User: An asparagine on a strand of this target, a PKD domain-containing protein from Bacillaceae, lies within reach of two binder helices.

The target is: MAYAVKLVGVPAFTVVGQQQPIQVCALSTEETEIPTYIQVTLGDSDQRHDIEFSFSNGEAIRFNRVGVHIFEPVIINSCGSIVSTYNRRGTYYFYVELKDARNNETLDREVVVVKVYKDKECMKNKHKNL

The starting binder is: QSVEELIAPSLSALQRLKRSANPSQRRLIRAFRRFLVRAMISGSATEMSEEEQRDYSEFVRLVSAGDNAAAYEVLERILEELRRRQ

Predicted structure:
């Protein structure tokens, strides 16, 4: 595989209000570096979603409906740091695509699923199911 | 702490170090970058020793502090250790 996108530090389970530092990495084994960007699509759901991404420069982006967001151009073979905060419980499906900025074609795709509970007690009880 | 959580800061540190690298230093940077990228792509679950974790963390710290000479010394040590495992 010549290109990949990886999300580092994303938990499978979390709670509303918990800040989660994550890194978003764009990777290539190719000798030639190309300009790229990362597109994040919040997946289709009958649930209302509410998630905020905070960047190190102080900017923040809030997703509170099914939608698409583009992270700024990414230096290949590096990682960007962001902090996620979920403001509403639910199951979040993120479709993360590394895209070629020249033609908007998808170089790699990753699906990330995060289950967000109202609080730590709810999360603990769900894990003890069975 | 996952292996990926140790690798990602190292990739960022290499990009910073590259800005002032001479050709010999760029070869070291490319060698380590290639290893890190392959490890991330493969999703390797190989456990790192505490010593390796300290070396990776020290590399990142030294680059952040701007101590490039010391950072290259640590980088050479990391690369030598990686070669021994092949």
């Amino acid at each position: 595989m010549a290109y990949a996108v990886k999300l580092v530090g994303v938990p499978a389970f979390t709670v509303v209000g918990q800040q989660q530092p994550i890194q978003v990495c764009a990777l290539s084994t190719e000798e030639t570096e190309i300009p790229t960007y990362i597109q994040v699509t919040l997946g289709d759901s009958d649930q209302r979603h509410d998630i905020e991404f905070s960047f190190s420069n102080g900017e923040a982006i809030r997703f509170n409906r099914v939608g698409v967001h583009i992270f700024e151009p990414v230096i290949i073979n590096s990682c960007g740091s962001i902090v996620s905060t979920y403001n509403r419980r639910g199951t979040y499906y993120f479709y993360v695509e590394l895209k070629d900025a020249r033609n908007n074609e998808t170089l790699d795709r990753e699906v990330v699923v995060v289950k967000v509970y109202k609080d730590k007690e709810c999360m603990k009880n769900k894990h003890k199911n069975l | 702490q996952s292996v990926e959580e140790l690798i990602a800061p190292s990739l960022s540190a290499l990009q910073r170090l590259k800005r002032s690298a001479n050709p010999s230093q760029r070869r070291l940077i490319r060698a380590f970058r290639r290893f890190l990228v392959r490890a991330m792509i493969s999703g390797s679950a190989t456990e790192m020793s505490e010593e390796e974790q300290r070396d990776y963390s020290e590399f990142v710290r030294l680059v952040s502090a701007g101590d490039n000479a010391a950072a290259y010394e640590v980088l050479e040590r990391i690369l030598e250790e990686l070669r021994r495992r092949q």

How do they meet?

Advisor: That asparagine is the target's N77. Binder helix 1 runs past it and the target's C79, Q23 and V8, while helix 2 covers it and L27. All structures here are computer models, and their effects on binding are calculated, not measured.

User: The first step changes E to D at position 4, L to Y at position 11 and R to Y at position 33. The binder's E4 rests on the target's V8, L11 grazes the N77 region, and R33 touches N77 and forms a salt bridge with the target's E33. What happens?

Advisor: The variant ranks far lower, with no reliable pose. No single edit can be blamed.

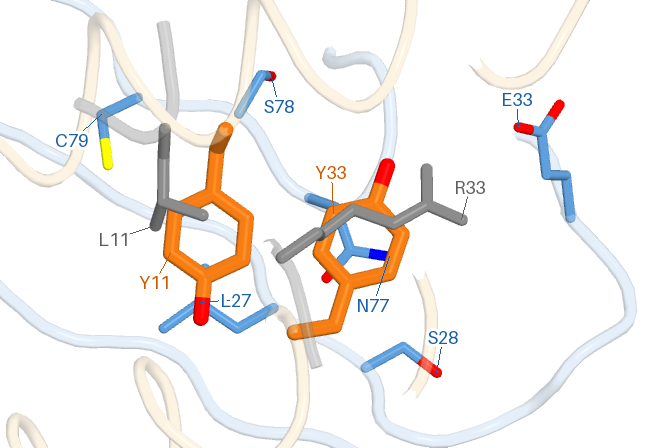
L to Y at position 11 and R to Y at position 33 near target L27, E33, N77 and C79, with old side chains gray, new ones orange and target residues blue. These views use one predicted model apiece and draw its polar contacts as dashes; the description keeps to bonds found in a majority of the models.

User: And R to Y at position 33 alone?

Advisor: It also falls far behind in the prediction, and its placement is uncertain. Tyrosine cannot form the salt bridge, and its ring may fit poorly beside the target's N77.

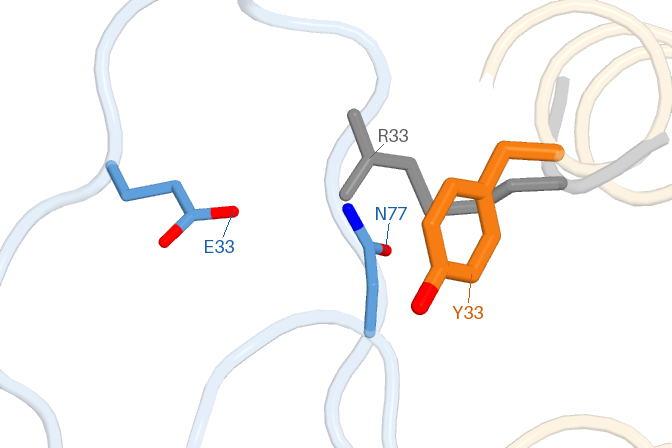
R to Y at position 33, laid onto the earlier pose, near target E33 and N77.

User: What about E to Y at position 4, R to F at position 33 and V to A at position 37? The binder's V37 lies against the target's L27 and N77.

Advisor: The calculation disfavors the trio and finds no dependable pose. Alanine might leave a gap, but the edits cannot be separated.

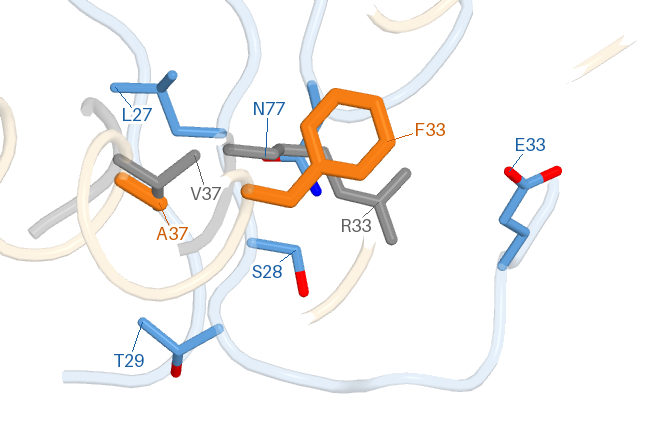
V to A at position 37 and R to F at position 33, near target L27, E33 and N77.

User: Next is I to M at position 41, on helix 2, where isoleucine touches the target's A4 and L27.

Advisor: This ranks higher and becomes the working design. Methionine keeps those contacts and adds the target's M1, Y3 and T29, probably because its flexible, unbranched chain reaches farther. The backbone of the binder's M40 also gains a hydrogen bond to the target's K6.

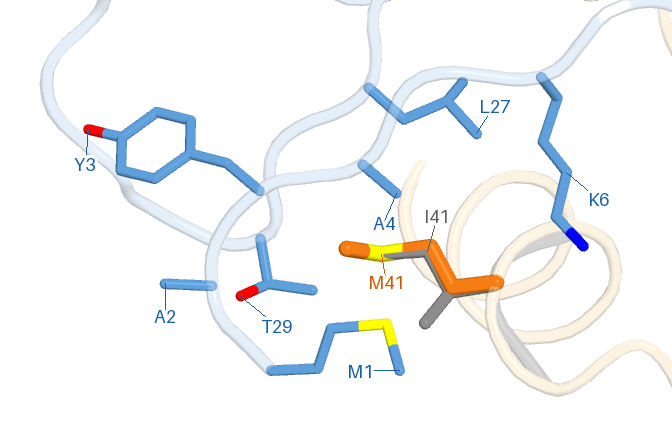
I to M at position 41, near target M1, Y3, A4, L27 and T29.

User: How about A to W at position 8? This helix 1 alanine sits against the target's Q23 and C79.

Advisor: Tryptophan is expected to hurt badly. No trustworthy pose emerges, though a likely explanation is too little room for its rings.

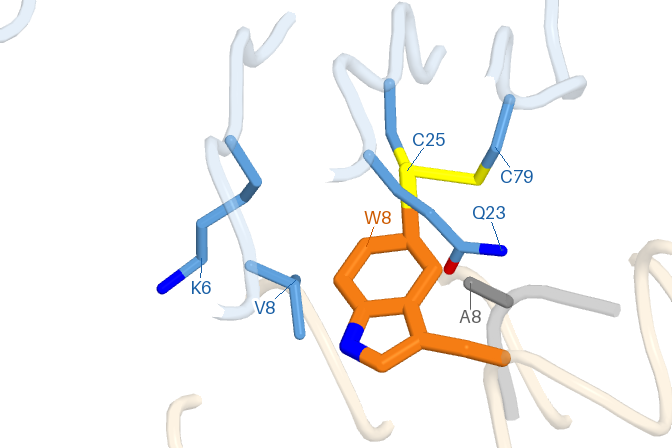
A to W at position 8, near target V8, Q23, C25 and C79.

User: And V to Y at position 37, over the target's L27 and N77?

Advisor: The prediction is about level, so valine stays. The binder shifts, and tyrosine meets the target's A2, Y3, A4, L27 and T29, while the binder's S12 loses its hydrogen bond to the target's C79 backbone. Gains and losses may cancel.

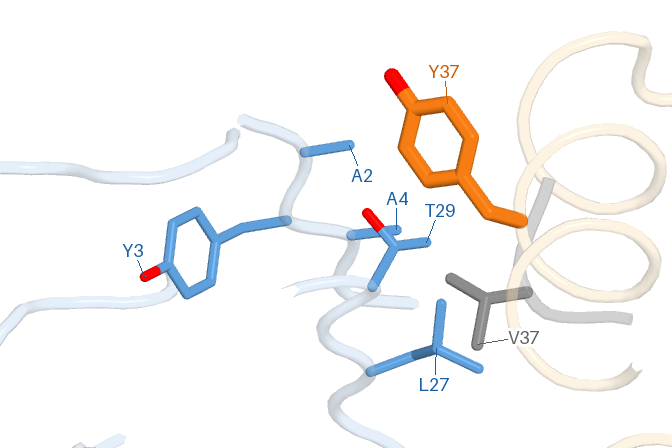
V to Y at position 37, with the old binder laid onto the new pose, near target A2, Y3, A4, L27 and T29.

User: What of M to W at position 41, where methionine spans the target's M1, Y3, A4, L27 and T29?

Advisor: Tryptophan is inferior by the score. It keeps those neighbors and adds the target's A2, so the contacts do not explain the drop. A rigid ring may settle less comfortably.

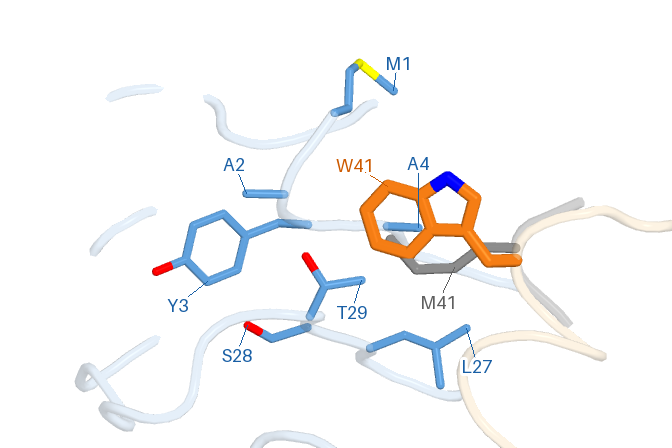
M to W at position 41, near target M1, A2, Y3, A4, L27 and T29.

User: Take S to N at position 12, Q to I at position 15 and R to Y at position 33. The binder's S12 hydrogen-bonds to the target's C79 backbone, Q15 to that of I76 and N77, and R33 still pairs with the target's E33.

Advisor: This ranks much lower, without a credible pose. Isoleucine's side chain cannot hydrogen-bond, but the tyrosine edit already fares badly alone, so the other edits' effects are unclear.

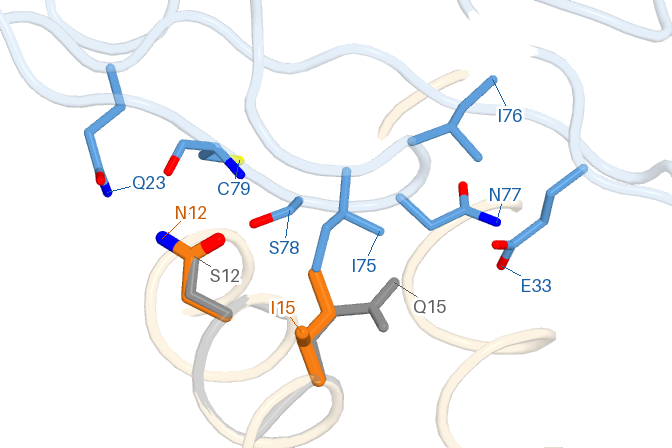
Q to I at position 15 and S to N at position 12, laid onto the earlier pose, near target I76, N77 and C79.

User: Does E to Y at position 4 alone matter, given its contact with the target's V8?

Advisor: It is strongly disfavored by the calculation, and the pose is doubtful. Ring bulk or lost charge could be responsible, but the contacts do not say.

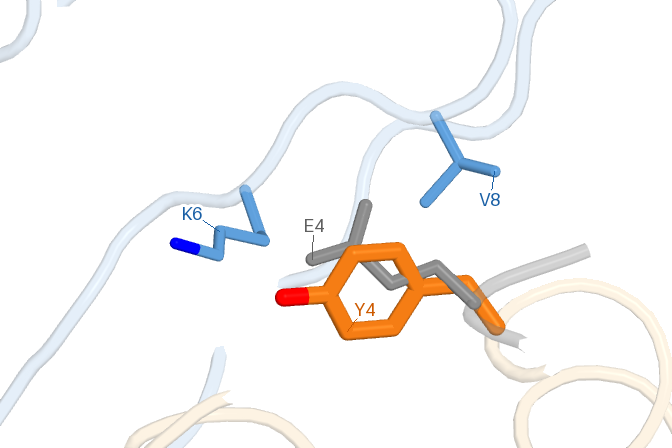
E to Y at position 4, near target K6 and V8.

User: Now Q to T at position 15, R to K at position 33 and V to T at position 37, all replacing residues that contact the target's N77.

Advisor: The set comes out far behind in the prediction, with no settled pose. Threonine may be too short at 15 or too polar at 37, though neither is isolated.

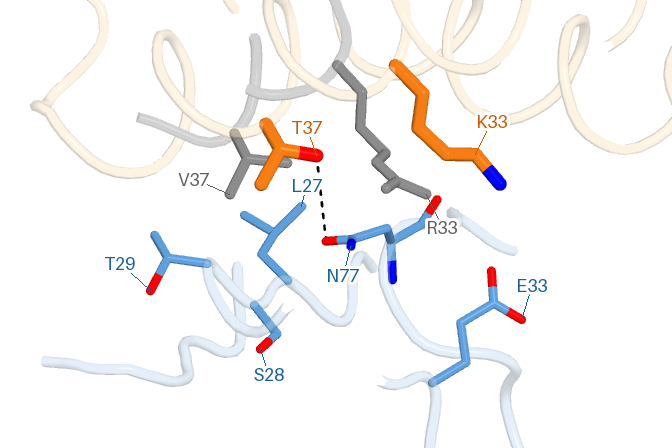
V to T at position 37 and R to K at position 33, near target L27, E33 and N77.

User: What about P to A at position 9, S to P at position 12 and L to V at position 28? The binder's P9 brushes the target's Q23, S12 bonds to the C79 backbone, and L28 has no lasting target contact.

Advisor: Together they are superior by the score, and all enter the working design. The binder's A9 and P12 only skim the target, and V28 stays clear. The hydrogen bond to C79 goes, as does Q15's to I76, but the binder's L11 now meets the target's S78, and M41 reaches S28. The helices may sit better, though no edit can claim the credit.

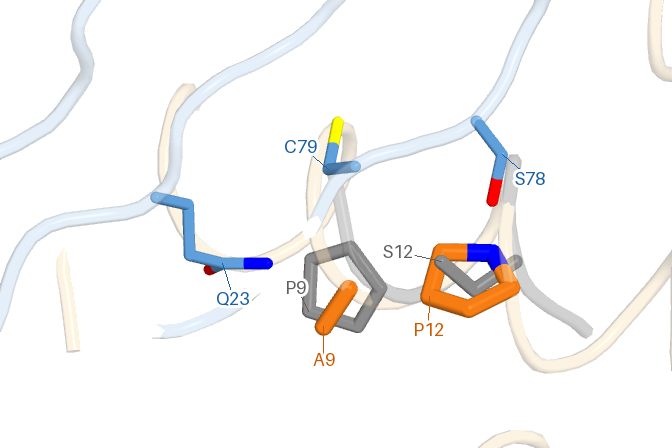
S to P at position 12 and P to A at position 9, near target Q23, S78 and C79.

User: Then R to I at position 33? By now the arginine touches the target's N77 without the salt bridge.

Advisor: Isoleucine comes out ahead in the prediction and is carried forward. It keeps the N77 contact, while the binder's Q15 regains hydrogen bonds to the target's I76 and N77 backbone, and M40 its bond to K6. Compact packing may suit this spot better than a long charged chain or an aromatic ring.

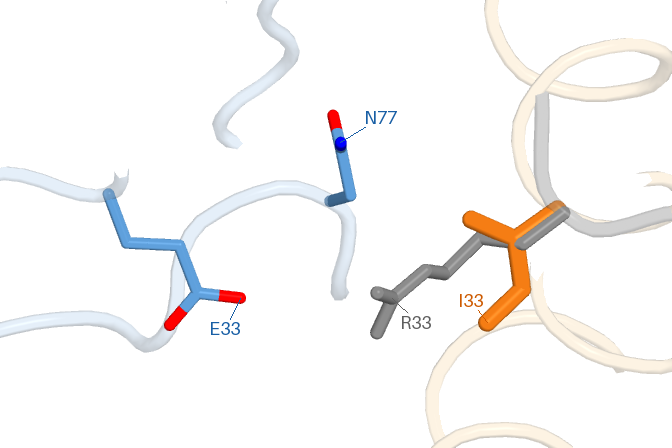
R to I at position 33, near target E33 and N77.

User: And L to N at position 11, where leucine now lies on the target's N77, S78 and C79?

Advisor: Asparagine ranks far lower and yields no convincing pose. The strand probably needs leucine's nonpolar cover, whereas an amide is costly to bury without partners.

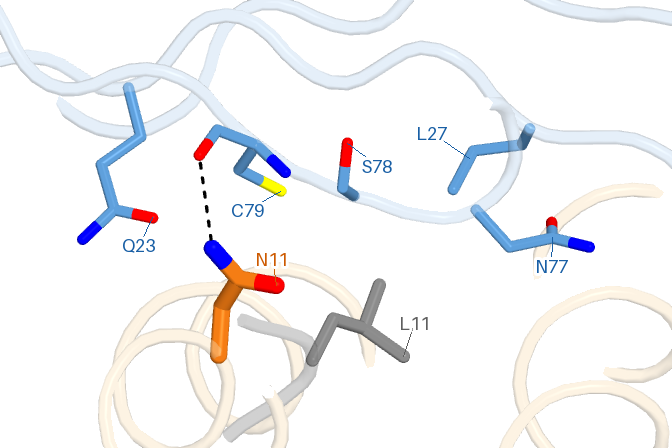
L to N at position 11, near target N77, S78 and C79.

User: How does P to Q at position 12 fare? Proline only grazes the target's S78 and C79.

Advisor: It is expected to hurt. Glutamine also brushes the target's Q23 and S81, but the binder's L11 loses N77 and S78, and M40 loses C25. The longer chain may nudge the binder out of place.

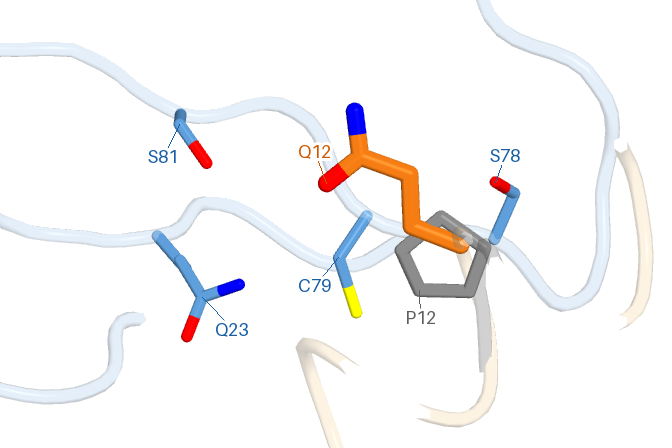
P to Q at position 12, near target Q23, S78, C79 and S81.

User: What about A to L at position 8, now against the target's V8 and Q23?

Advisor: Leucine is markedly inferior by the score. It contacts the target's C25 and L27 instead, while the binder's E4 loses V8 and L11 loses S78 and C79. As with tryptophan, bulk seems to disrupt helix 1's fit.

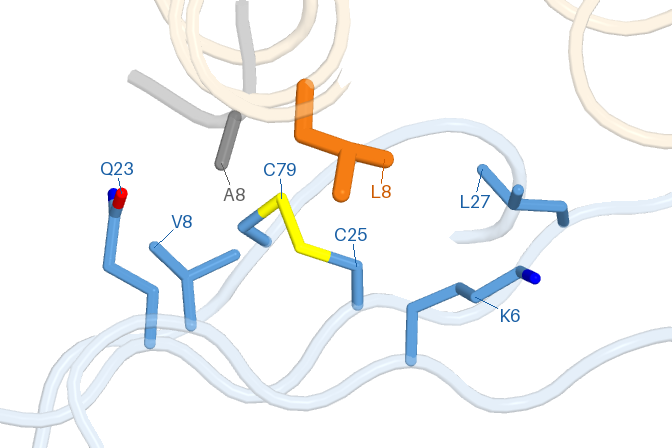
A to L at position 8, near target V8, Q23, C25 and L27.

User: And E to D at position 5, where glutamate leans on the target's V8?

Advisor: The ranking is essentially unchanged, so glutamate stays. The shorter aspartate merely brushes the target's V8, G9 and Q23, suggesting that this contact matters little.

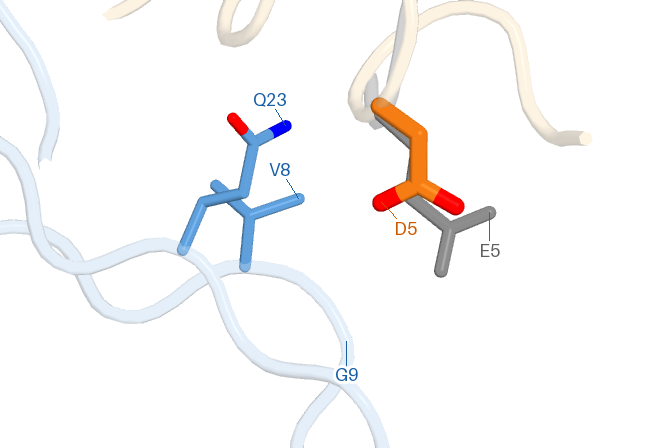
E to D at position 5, near target V8, G9 and Q23.

User: Which design is best overall, and what does this target want?

Advisor: The working design ranks far higher than the start and has a confidently predicted interface. It carries A9, P12, V28, I33 and M41.

Its sequence is: QSVEELIAASLPALQRLKRSANPSQRRVIRAFIRFLVRAMMSGSATEMSEEEQRDYSEFVRLVSAGDNAAAYEVLERILEELRRRQ

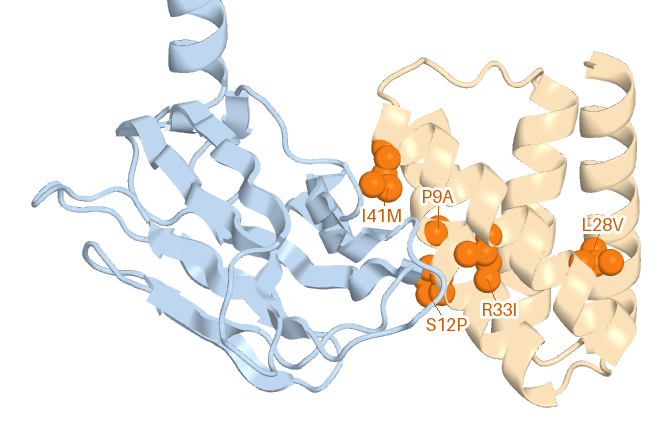
The final complex, with the target pale blue, the binder pale orange and side chains that differ from the start as orange spheres.

On helix 1, the predictions favor a small alanine at 8 against the target's V8 and Q23, nonpolar leucine at 11 over N77 to C79, and proline over glutamine at 12. The binder's Q15 supplies hydrogen bonds to the target's backbone, although it is never edited alone.

On helix 2, they favor compact isoleucine at 33 on the target's N77 and flexible methionine at 41 across Y3, A4 and L27 to T29. Between them, the binder's V37 and M40 cover the target's L27.

They disfavor bulk at 8, asparagine at 11, tyrosine at 4 or 33, and tryptophan at 41.